# Tuning a nanobody against a cyanobacterial BTB domain-containing protein

Our target is a potassium channel tetramerisation-type BTB domain-containing protein from Cyanobacteriota.

Here is the target sequence: MSKKKPLSKIVPSQPKPPESLGFSFKYLQTQNEKFSIRDRDPNYFTAFLERLRDLSTLTAQEIKMNRSQSLRCHPIKWRETTEPNGFGIPNEKELVTIPYQFSLSTNEHGRVHGFFIEDLFYIVWLDPNHNLYQ

And here is our starting nanobody, numbered sequentially along its chain: EVQLVESGGGLVQPGGSLTLSCAASGFTISDYQMAWYRQAPGKKRELVAGVSSTGTAFYMDSVKGRFTISRDNAKNSVYLQMNSLRAEDTAVYYCAALLLTNGVKEYWGQGTLVTVSS

The predicted pose of the binder on its target:
Amino acid sequence: MSKKKPLSKIVPSQPKPPESLGFSFKYLQTQNEKFSIRDRDPNYFTAFLERLRDLSTLTAQEIKMNRSQSLRCHPIKWRETTEPNGFGIPNEKELVTIPYQFSLSTNEHGRVHGFFIEDLFYIVWLDPNHNLYQ
Amino acid sequence: EVQLVESGGGLVQPGGSLTLSCAASGFTISDYQMAWYRQAPGKKRELVAGVSSTGTAFYMDSVKGRFTISRDNAKNSVYLQMNSLRAEDTAVYYCAALLLTNGVKEYWGQGTLVTVSS
């Protein structure tokens, strides 16, 4: 019942499990040629899935605050991008308080663009070629 | 052996101050995001403050202006200065280290108890 950690342990009261990040593809846009993954090789898709696996062990707060070079999670400022009018999804103003992006790795495979609602990240664009920026 | 060891917890009156320390061994904190979490009885563990590997600090609204996180990479240590303590700050405080590269490395300390009571 209690959590077993040979290297470190939680002080005696039994901790509640943290909320881990989930992902949704509800607003994924695959028809936008600017954000196309059609020509990517299996290494891209492996990196994508492994990044999602790793992030799914963390809370949204841990991810938003992380400043690692491999993640580079930060808000999108639309007016500084090649898509100044936003994602173009239904009810965007109500759904998206702050759009976010993160990298799949330090120097490869580009970024993922989307938004958080609590501990759920909605993936909107897969951007292997960094086309959101010039 | 990787360890994070918290110290500095104790009993303090409302309005008082404490400094928590977290000493890391078995790894170097320079590339890690460091954070303090707390867990009160029957509640979820919550983030209190964090500091990125580049030195940018973040705070939850409930502690902003009262708590200050800092890191000293040369001493391989992280600190939480807690001022203007309130009863609701009573909790076990944990130090955590997070490195996200091509995988996740996450380390947790064992915690130090802070009790704010008259």

Every structure and binding effect you'll hear about comes from a prediction model, with nothing measured at the bench.

## 1. V104R

Let's begin in the binder's CDR3. Following V104R, the complex with the target is predicted to be less stable. The mutation trades a compact hydrophobic side chain for a long, positively charged one. Neither the starting design nor the mutant can be placed reliably on the target, so I have no contacts to explain the result. The starting design remains the current lead.

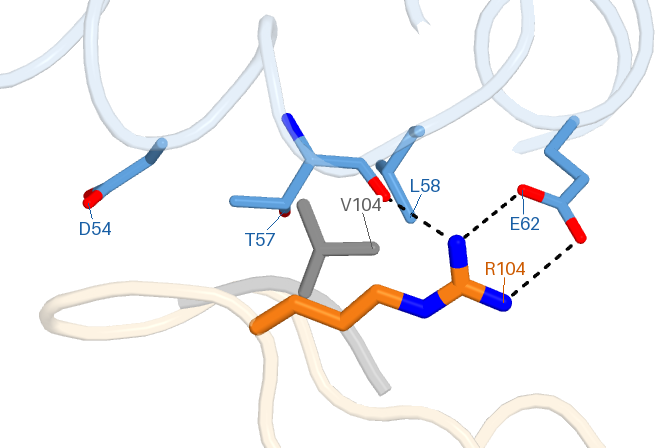
Binder mutation V104R, with the old side chain in gray, the new one in orange, and target residues D54, T57, L58 and E62 in blue. These views use one predicted model apiece and draw its polar contacts as dashes; only those that persist from model to model count as bonds in the text.

## 2. Q33W

With Q33W, in CDR1, the binder's predicted hold on the target loosens. Glutamine offers a flexible amide that can both donate and accept hydrogen bonds, whereas tryptophan brings a large, rigid ring system. The docking is uncertain with either residue, so we can't say which difference matters. We keep the glutamine.

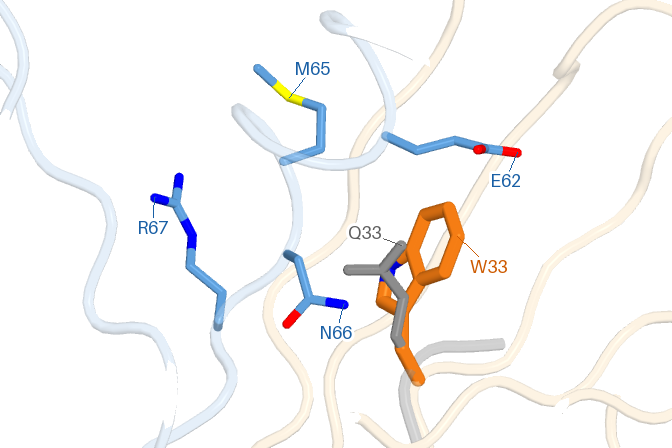
Binder mutation Q33W, shown with target residues E62, M65, N66 and R67.

## 3. G103Y

Back to CDR3. With G103Y in place, the model suggests that the binder engages the target less well. Tyrosine adds bulk and restricts the backbone angles available to glycine. Either could matter in a loop, but we still have no trustworthy arrangement of the two proteins to inspect. The current lead stays as it is.

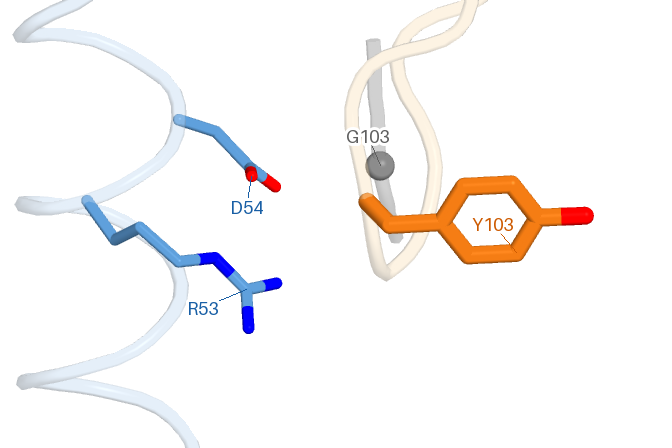
Binder mutation G103Y, shown with target residues R53 and D54.

## 4. L98R

Introduced into CDR3, L98R is a large improvement for predicted binding. With leucine the docking was unresolved, and with arginine we have an interface to read. The binder's R98 forms a salt bridge with target E62, hydrogen-bonds to the backbone of target T57, and rests against target L58.

Why might arginine suit this spot? Its hydrocarbon stem can lie along a leucine, while its charged tip serves both a carboxylate and a backbone carbonyl. Leucine can supply only the hydrophobic part. This mutant becomes the current lead.

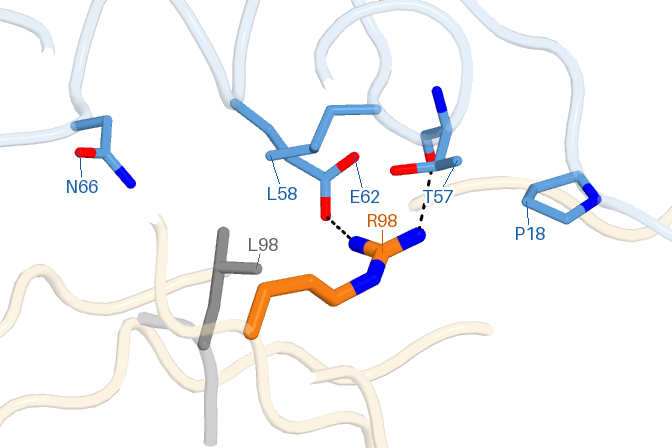
Binder mutation L98R, with target residues P18, T57, L58, E62 and N66.

## 5. V104A

Taken on its own, V104A appears to disfavor predicted binding strongly. Both valine and alanine sit against D54, on a target helix, so the local contact survives. The losses are elsewhere: binder K44, R45 and L100 stop packing against target E19, P18 and L55, respectively. My inference is that valine's branched side chain helps set how the whole binder sits. We keep V104.

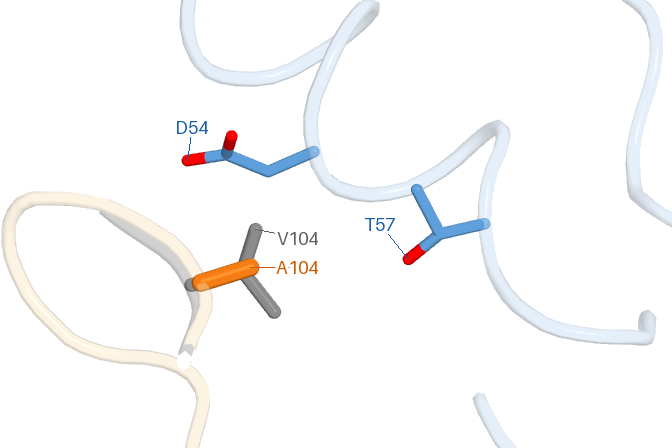
Binder mutation V104A, beside target residues D54 and T57.

## 6. S53Y

Now to CDR2. Following S53Y, the modelled complex is far less stable. The binder's serine only grazes target R67, and with tyrosine the model no longer settles on a binding arrangement. There is little direct contact to lose here, so I suspect that the ring crowds the target's loop or disturbs CDR2 itself. Serine stays.

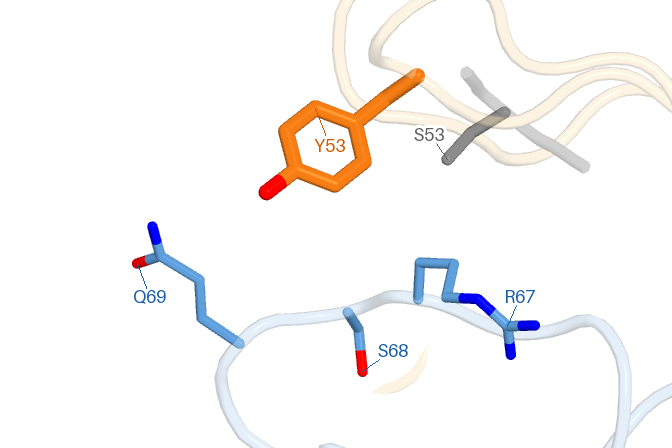
Binder mutation S53Y, with target residues R67, S68 and Q69.

## 7. G103S

With G103S, the binder's computed hold on the target is essentially unchanged. Serine, like glycine, just brushes target D54. Nearby in CDR3, binder N102 picks up packing against target S105, while binder L100 loses its contact with target L55. Those shifts may offset each other, or both may be minor. A small side chain seems tolerable here, but the current lead keeps its glycine.

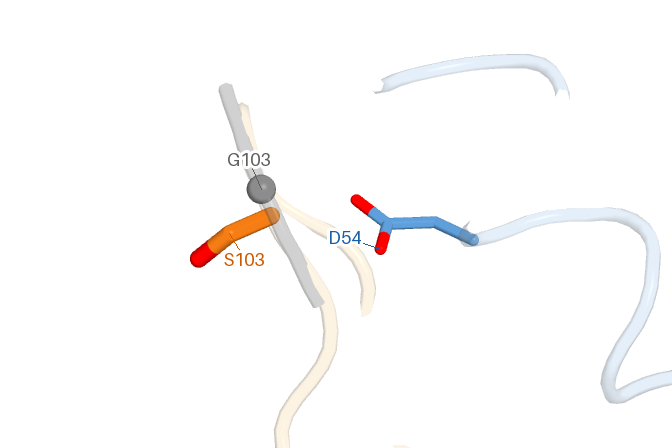
Binder mutation G103S, beside target residue D54.

## 8. V104D

Introduced into this binder, V104D is a setback for predicted binding. Valine lies against target D54, so an aspartate in its place would put two negative charges side by side. The mutant docks in a different way, with binder D104 making only glancing contact with target Q31. Charge repulsion is a reasonable explanation for that move, although losing valine's shape may also contribute. We leave this mutation behind.

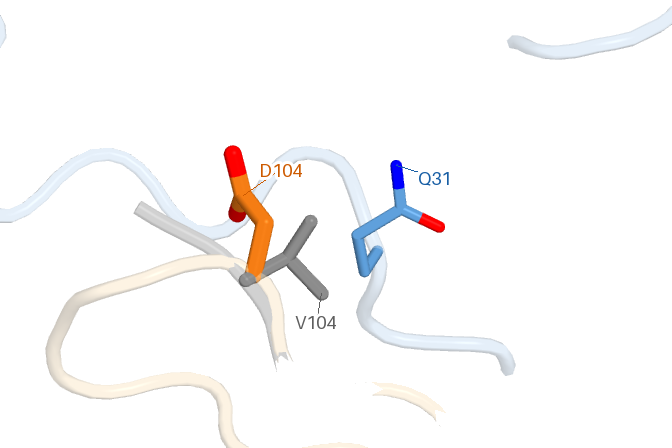
Binder mutation V104D near target Q31, with the old binder laid onto the new pose.

## 9. T54D

Taken on its own, T54D in CDR2 appears to favor binding in the model. Keep the chains apart here, because this is the binder's position 54, and the target has a D54 of its own.

The threonine leans against R67, in a target loop. Aspartate preserves that packing and adds a salt bridge to the same arginine, while binder Q33 gains packing against target E62. The likely benefit is a complementary charge on a side chain of similar size. This mutant, carrying L98R and T54D, is now the current lead.

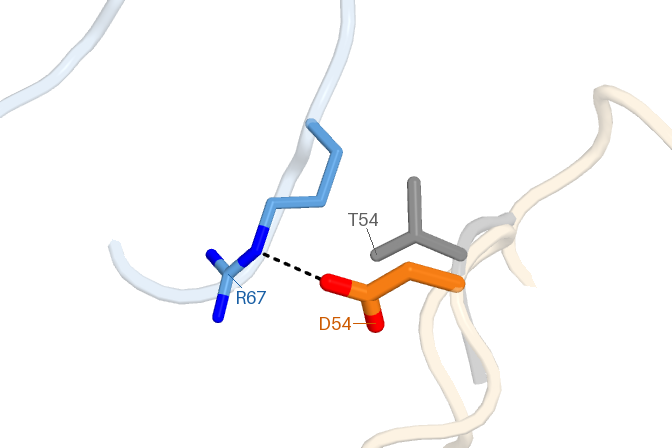
Binder mutation T54D, beside target residue R67.

## 10. Q33W

We return to Q33W, this time on a binder whose contacts we can see. Following the mutation, the complex is predicted to be much less stable. Binder Q33 hydrogen-bonds to the backbone of target E62 and M65, and nestles against target E62 and N66. With tryptophan, no reliable docking emerges. An indole cannot reproduce the amide's hydrogen-bond geometry, and it is probably too large to come so close to the target's main chain. Q33 stays.

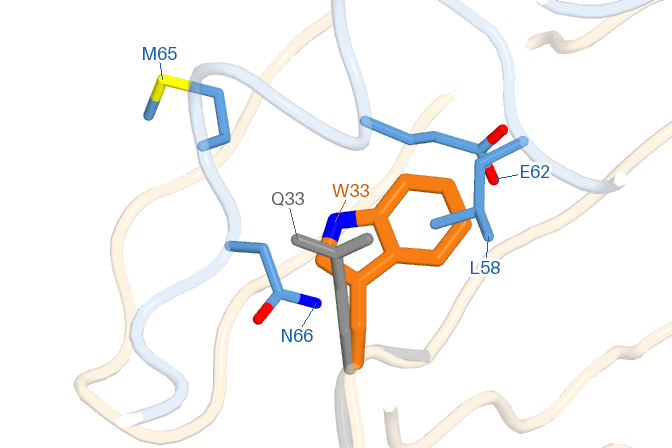
Binder mutation Q33W laid onto the earlier design's pose, with target residues L58, E62, M65 and N66.

## 11. F58Q

With F58Q, in CDR2, the binder's predicted grip loosens sharply. The phenylalanine lies across Q61, E62 and M65 on a target helix, and the glutamine mutant cannot be positioned with any certainty. An aromatic face is a good partner for methionine, and it can also cover the hydrocarbon portions of polar side chains. A narrow, polar glutamine presumably can't replace that surface, so we keep the ring.

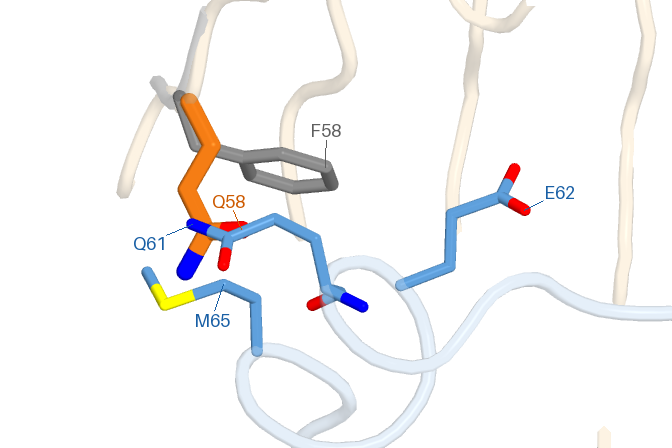
Binder mutation F58Q laid onto the earlier design's pose, with target residues Q61, E62 and M65.

## 12. V104K

With V104K in place, the binder is expected to bind the target far worse. You might imagine lysine pairing with target D54, the residue that valine rests against. Instead, the model loses any clear placement of the binder. Since alanine, aspartate and, in the starting design, arginine also fare worse, I infer that valine's compact, branched shape matters more here than charge. The current lead is unchanged.

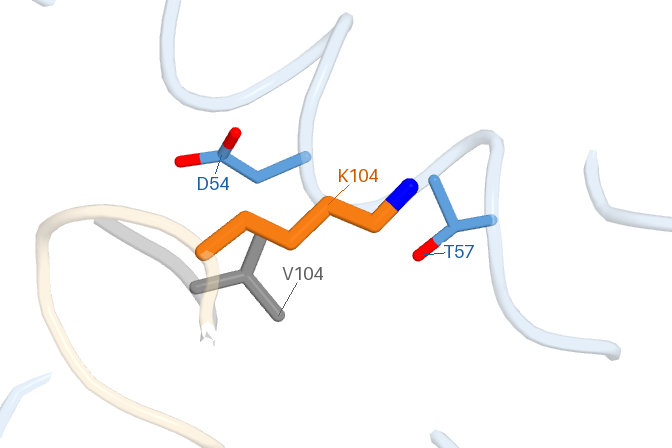
Binder mutation V104K laid onto the earlier design's pose, with target residues D54 and T57.

## 13. S52Q

Introduced into CDR2, S52Q is a major setback for computed binding. The binder's serine hydrogen-bonds to the backbone of target M65, while the glutamine mutant has no dependable docking. Glutamine can donate hydrogen bonds too, but its polar group sits much farther from the main chain. Where a serine already reaches the target, that extra length probably has nowhere to go. We retain S52.

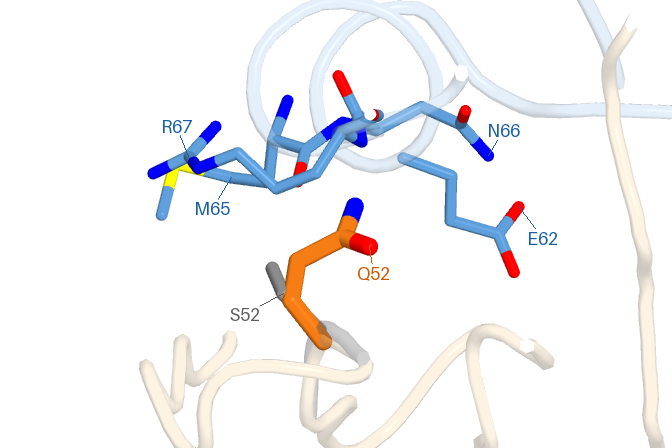
Binder mutation S52Q laid onto the earlier design's pose, with target residues E62, M65, N66 and R67.

## 14. S52A

Taken on its own, S52A appears roughly neutral for predicted binding. Removing the hydroxyl removes the hydrogen bond to target M65, and alanine makes only light contact with target M65 and R67. So a hydrogen bond that you can see in a structure may contribute little overall, perhaps because water is an equally good partner. Read alongside S52Q, this suggests that the position mainly needs to be small. The current lead keeps serine.

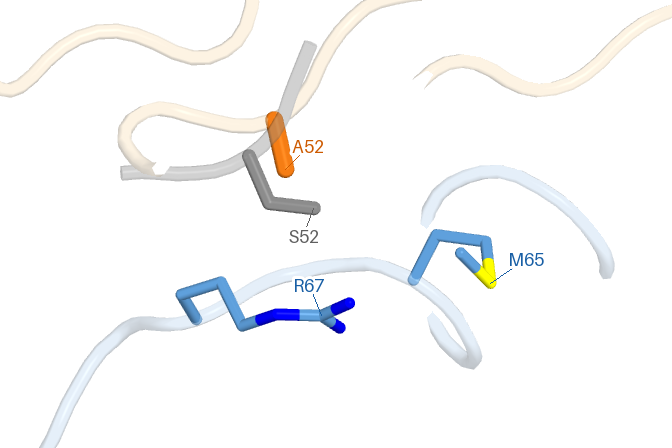
Binder mutation S52A, with target residues M65 and R67.

## 15. L100F

Following L100F, in CDR3, the modelled complex is more stable. With either residue, the binder's backbone hydrogen-bonds to target S68 and S70. The phenylalanine ring also settles among target R51, D54 and L55 on the helix, and L58, N66 and L71 in the loops. It plausibly fills this leucine-lined site more completely.

Some packing is lost, between binder Q33 and target E62 and between binder D54 and target R67, though the latter pair keeps its salt bridge. L100F joins L98R and T54D in the current lead.

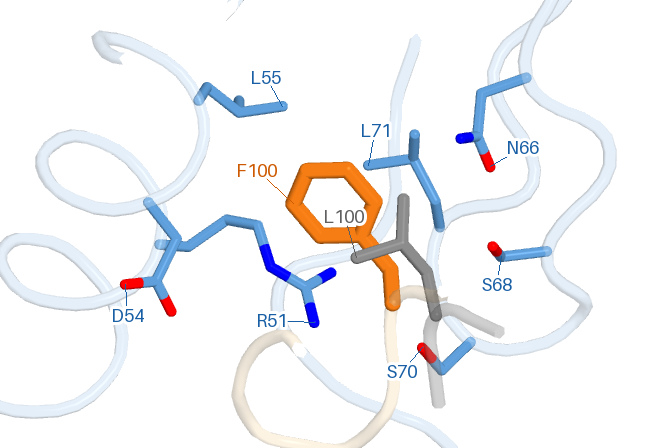
Binder mutation L100F, among target residues R51, D54, L55, N66, S68, S70 and L71.

## 16. T101P

With T101P, the binder's predicted hold on the target weakens greatly. Binder T101 uses its backbone to hydrogen-bond with target R51 and S70, and with proline the docking becomes uncertain. Proline has no backbone amide hydrogen, and its ring constrains the chain. It likely distorts a stretch of CDR3 where the main chain itself recognizes the target. Threonine stays.

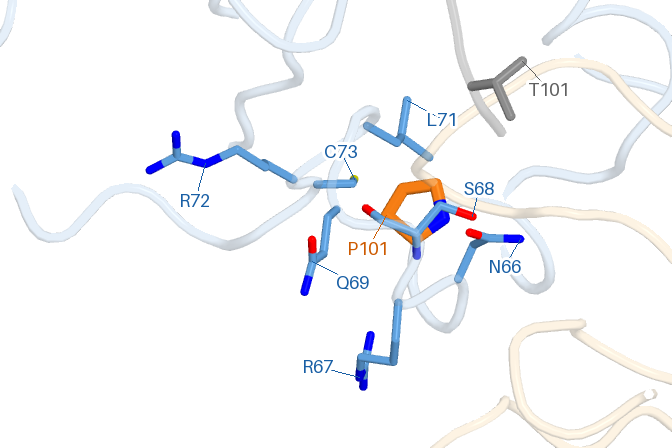
Binder mutation T101P laid onto the earlier design's pose, with target residues N66, R67, S68, Q69, L71, R72 and C73.

## 17. F100M

With F100M in place, the model points to weaker binding. Methionine preserves the backbone hydrogen bonds to target S68 and S70 and still lies against target R51, but it gives up packing with target D54, L55, L58, N66 and L71. Binder D54 regains its packing against target R67, apparently without making up the difference. Leucine and methionine are both hydrophobic, so phenylalanine's advantage probably lies in its broad, rigid shape. We keep F100.

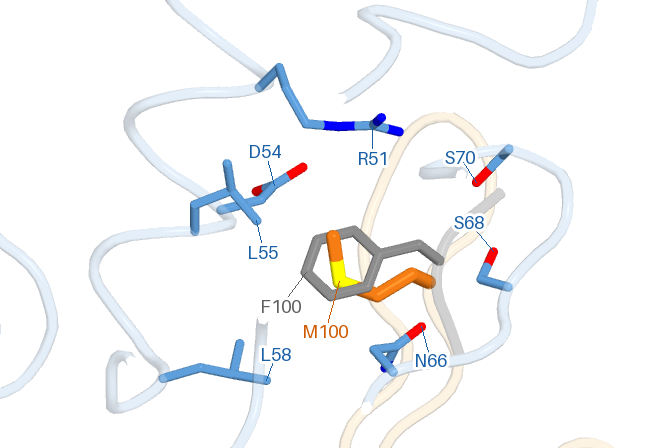
Binder mutation F100M, among target residues R51, D54, L55, L58, N66, S68 and S70.

## 18. Q33V

Introduced into CDR1, Q33V is a severe setback for predicted binding. Valine still touches target N66, but it loses glutamine's hydrogen bonds to that residue and to the backbone of target E62 and M65. Although binder S52 gains packing against target M65, binder F100 loses contact with target N66, and binder N102 loses a hydrogen bond to target T106. With both a smaller and a larger replacement faring worse, the amide and its reach seem to be what count. We keep Q33.

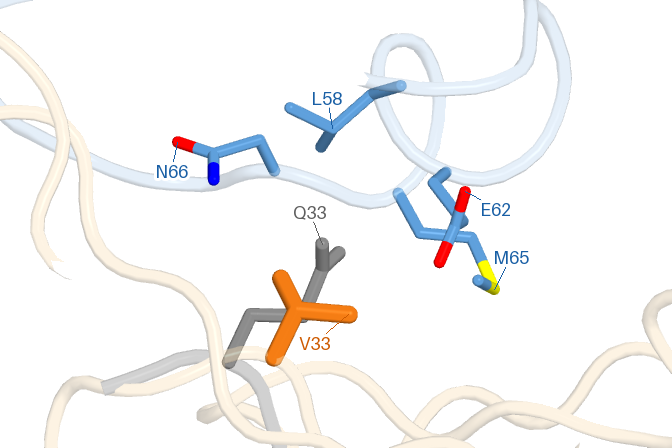
Binder mutation Q33V, with target residues L58, E62, M65 and N66.

## What this target wants from a binder

The best design in the series carries T54D, L98R and L100F, and its predicted binding is far better than that of the starting nanobody.

Here is its sequence: EVQLVESGGGLVQPGGSLTLSCAASGFTISDYQMAWYRQAPGKKRELVAGVSSDGTAFYMDSVKGRFTISRDNAKNSVYLQMNSLRAEDTAVYYCAARLFTNGVKEYWGQGTLVTVSS

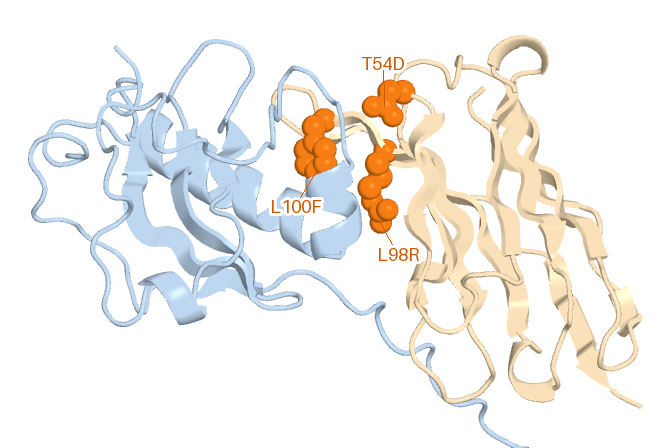
The whole final complex, with the target in pale blue, the binder in pale orange, and the side chains that differ from the start as orange spheres.

So what should you take away? In the binder's CDR3, the predictions favor arginine at 98 to pair with target E62, an aromatic ring at 100 among target L55, L58 and L71, and valine at 104 against target D54. The binder's backbone at 100 and 101 should stay available for hydrogen bonds to target R51, S68 and S70.

In the other binder loops, they favor glutamine at 33 to reach the target's backbone, an acid at 54 facing target R67, and phenylalanine at 58 over target M65. The binder's framework also meets the target, through Y37, Q39, K44 and L47, though no mutant tests those positions.

Finally, the predictions argue against bulky residues at binder positions 52 and 53, proline at 101, a charged or smaller residue at 104, and giving up the amide at 33 or the rings at 58 and 100.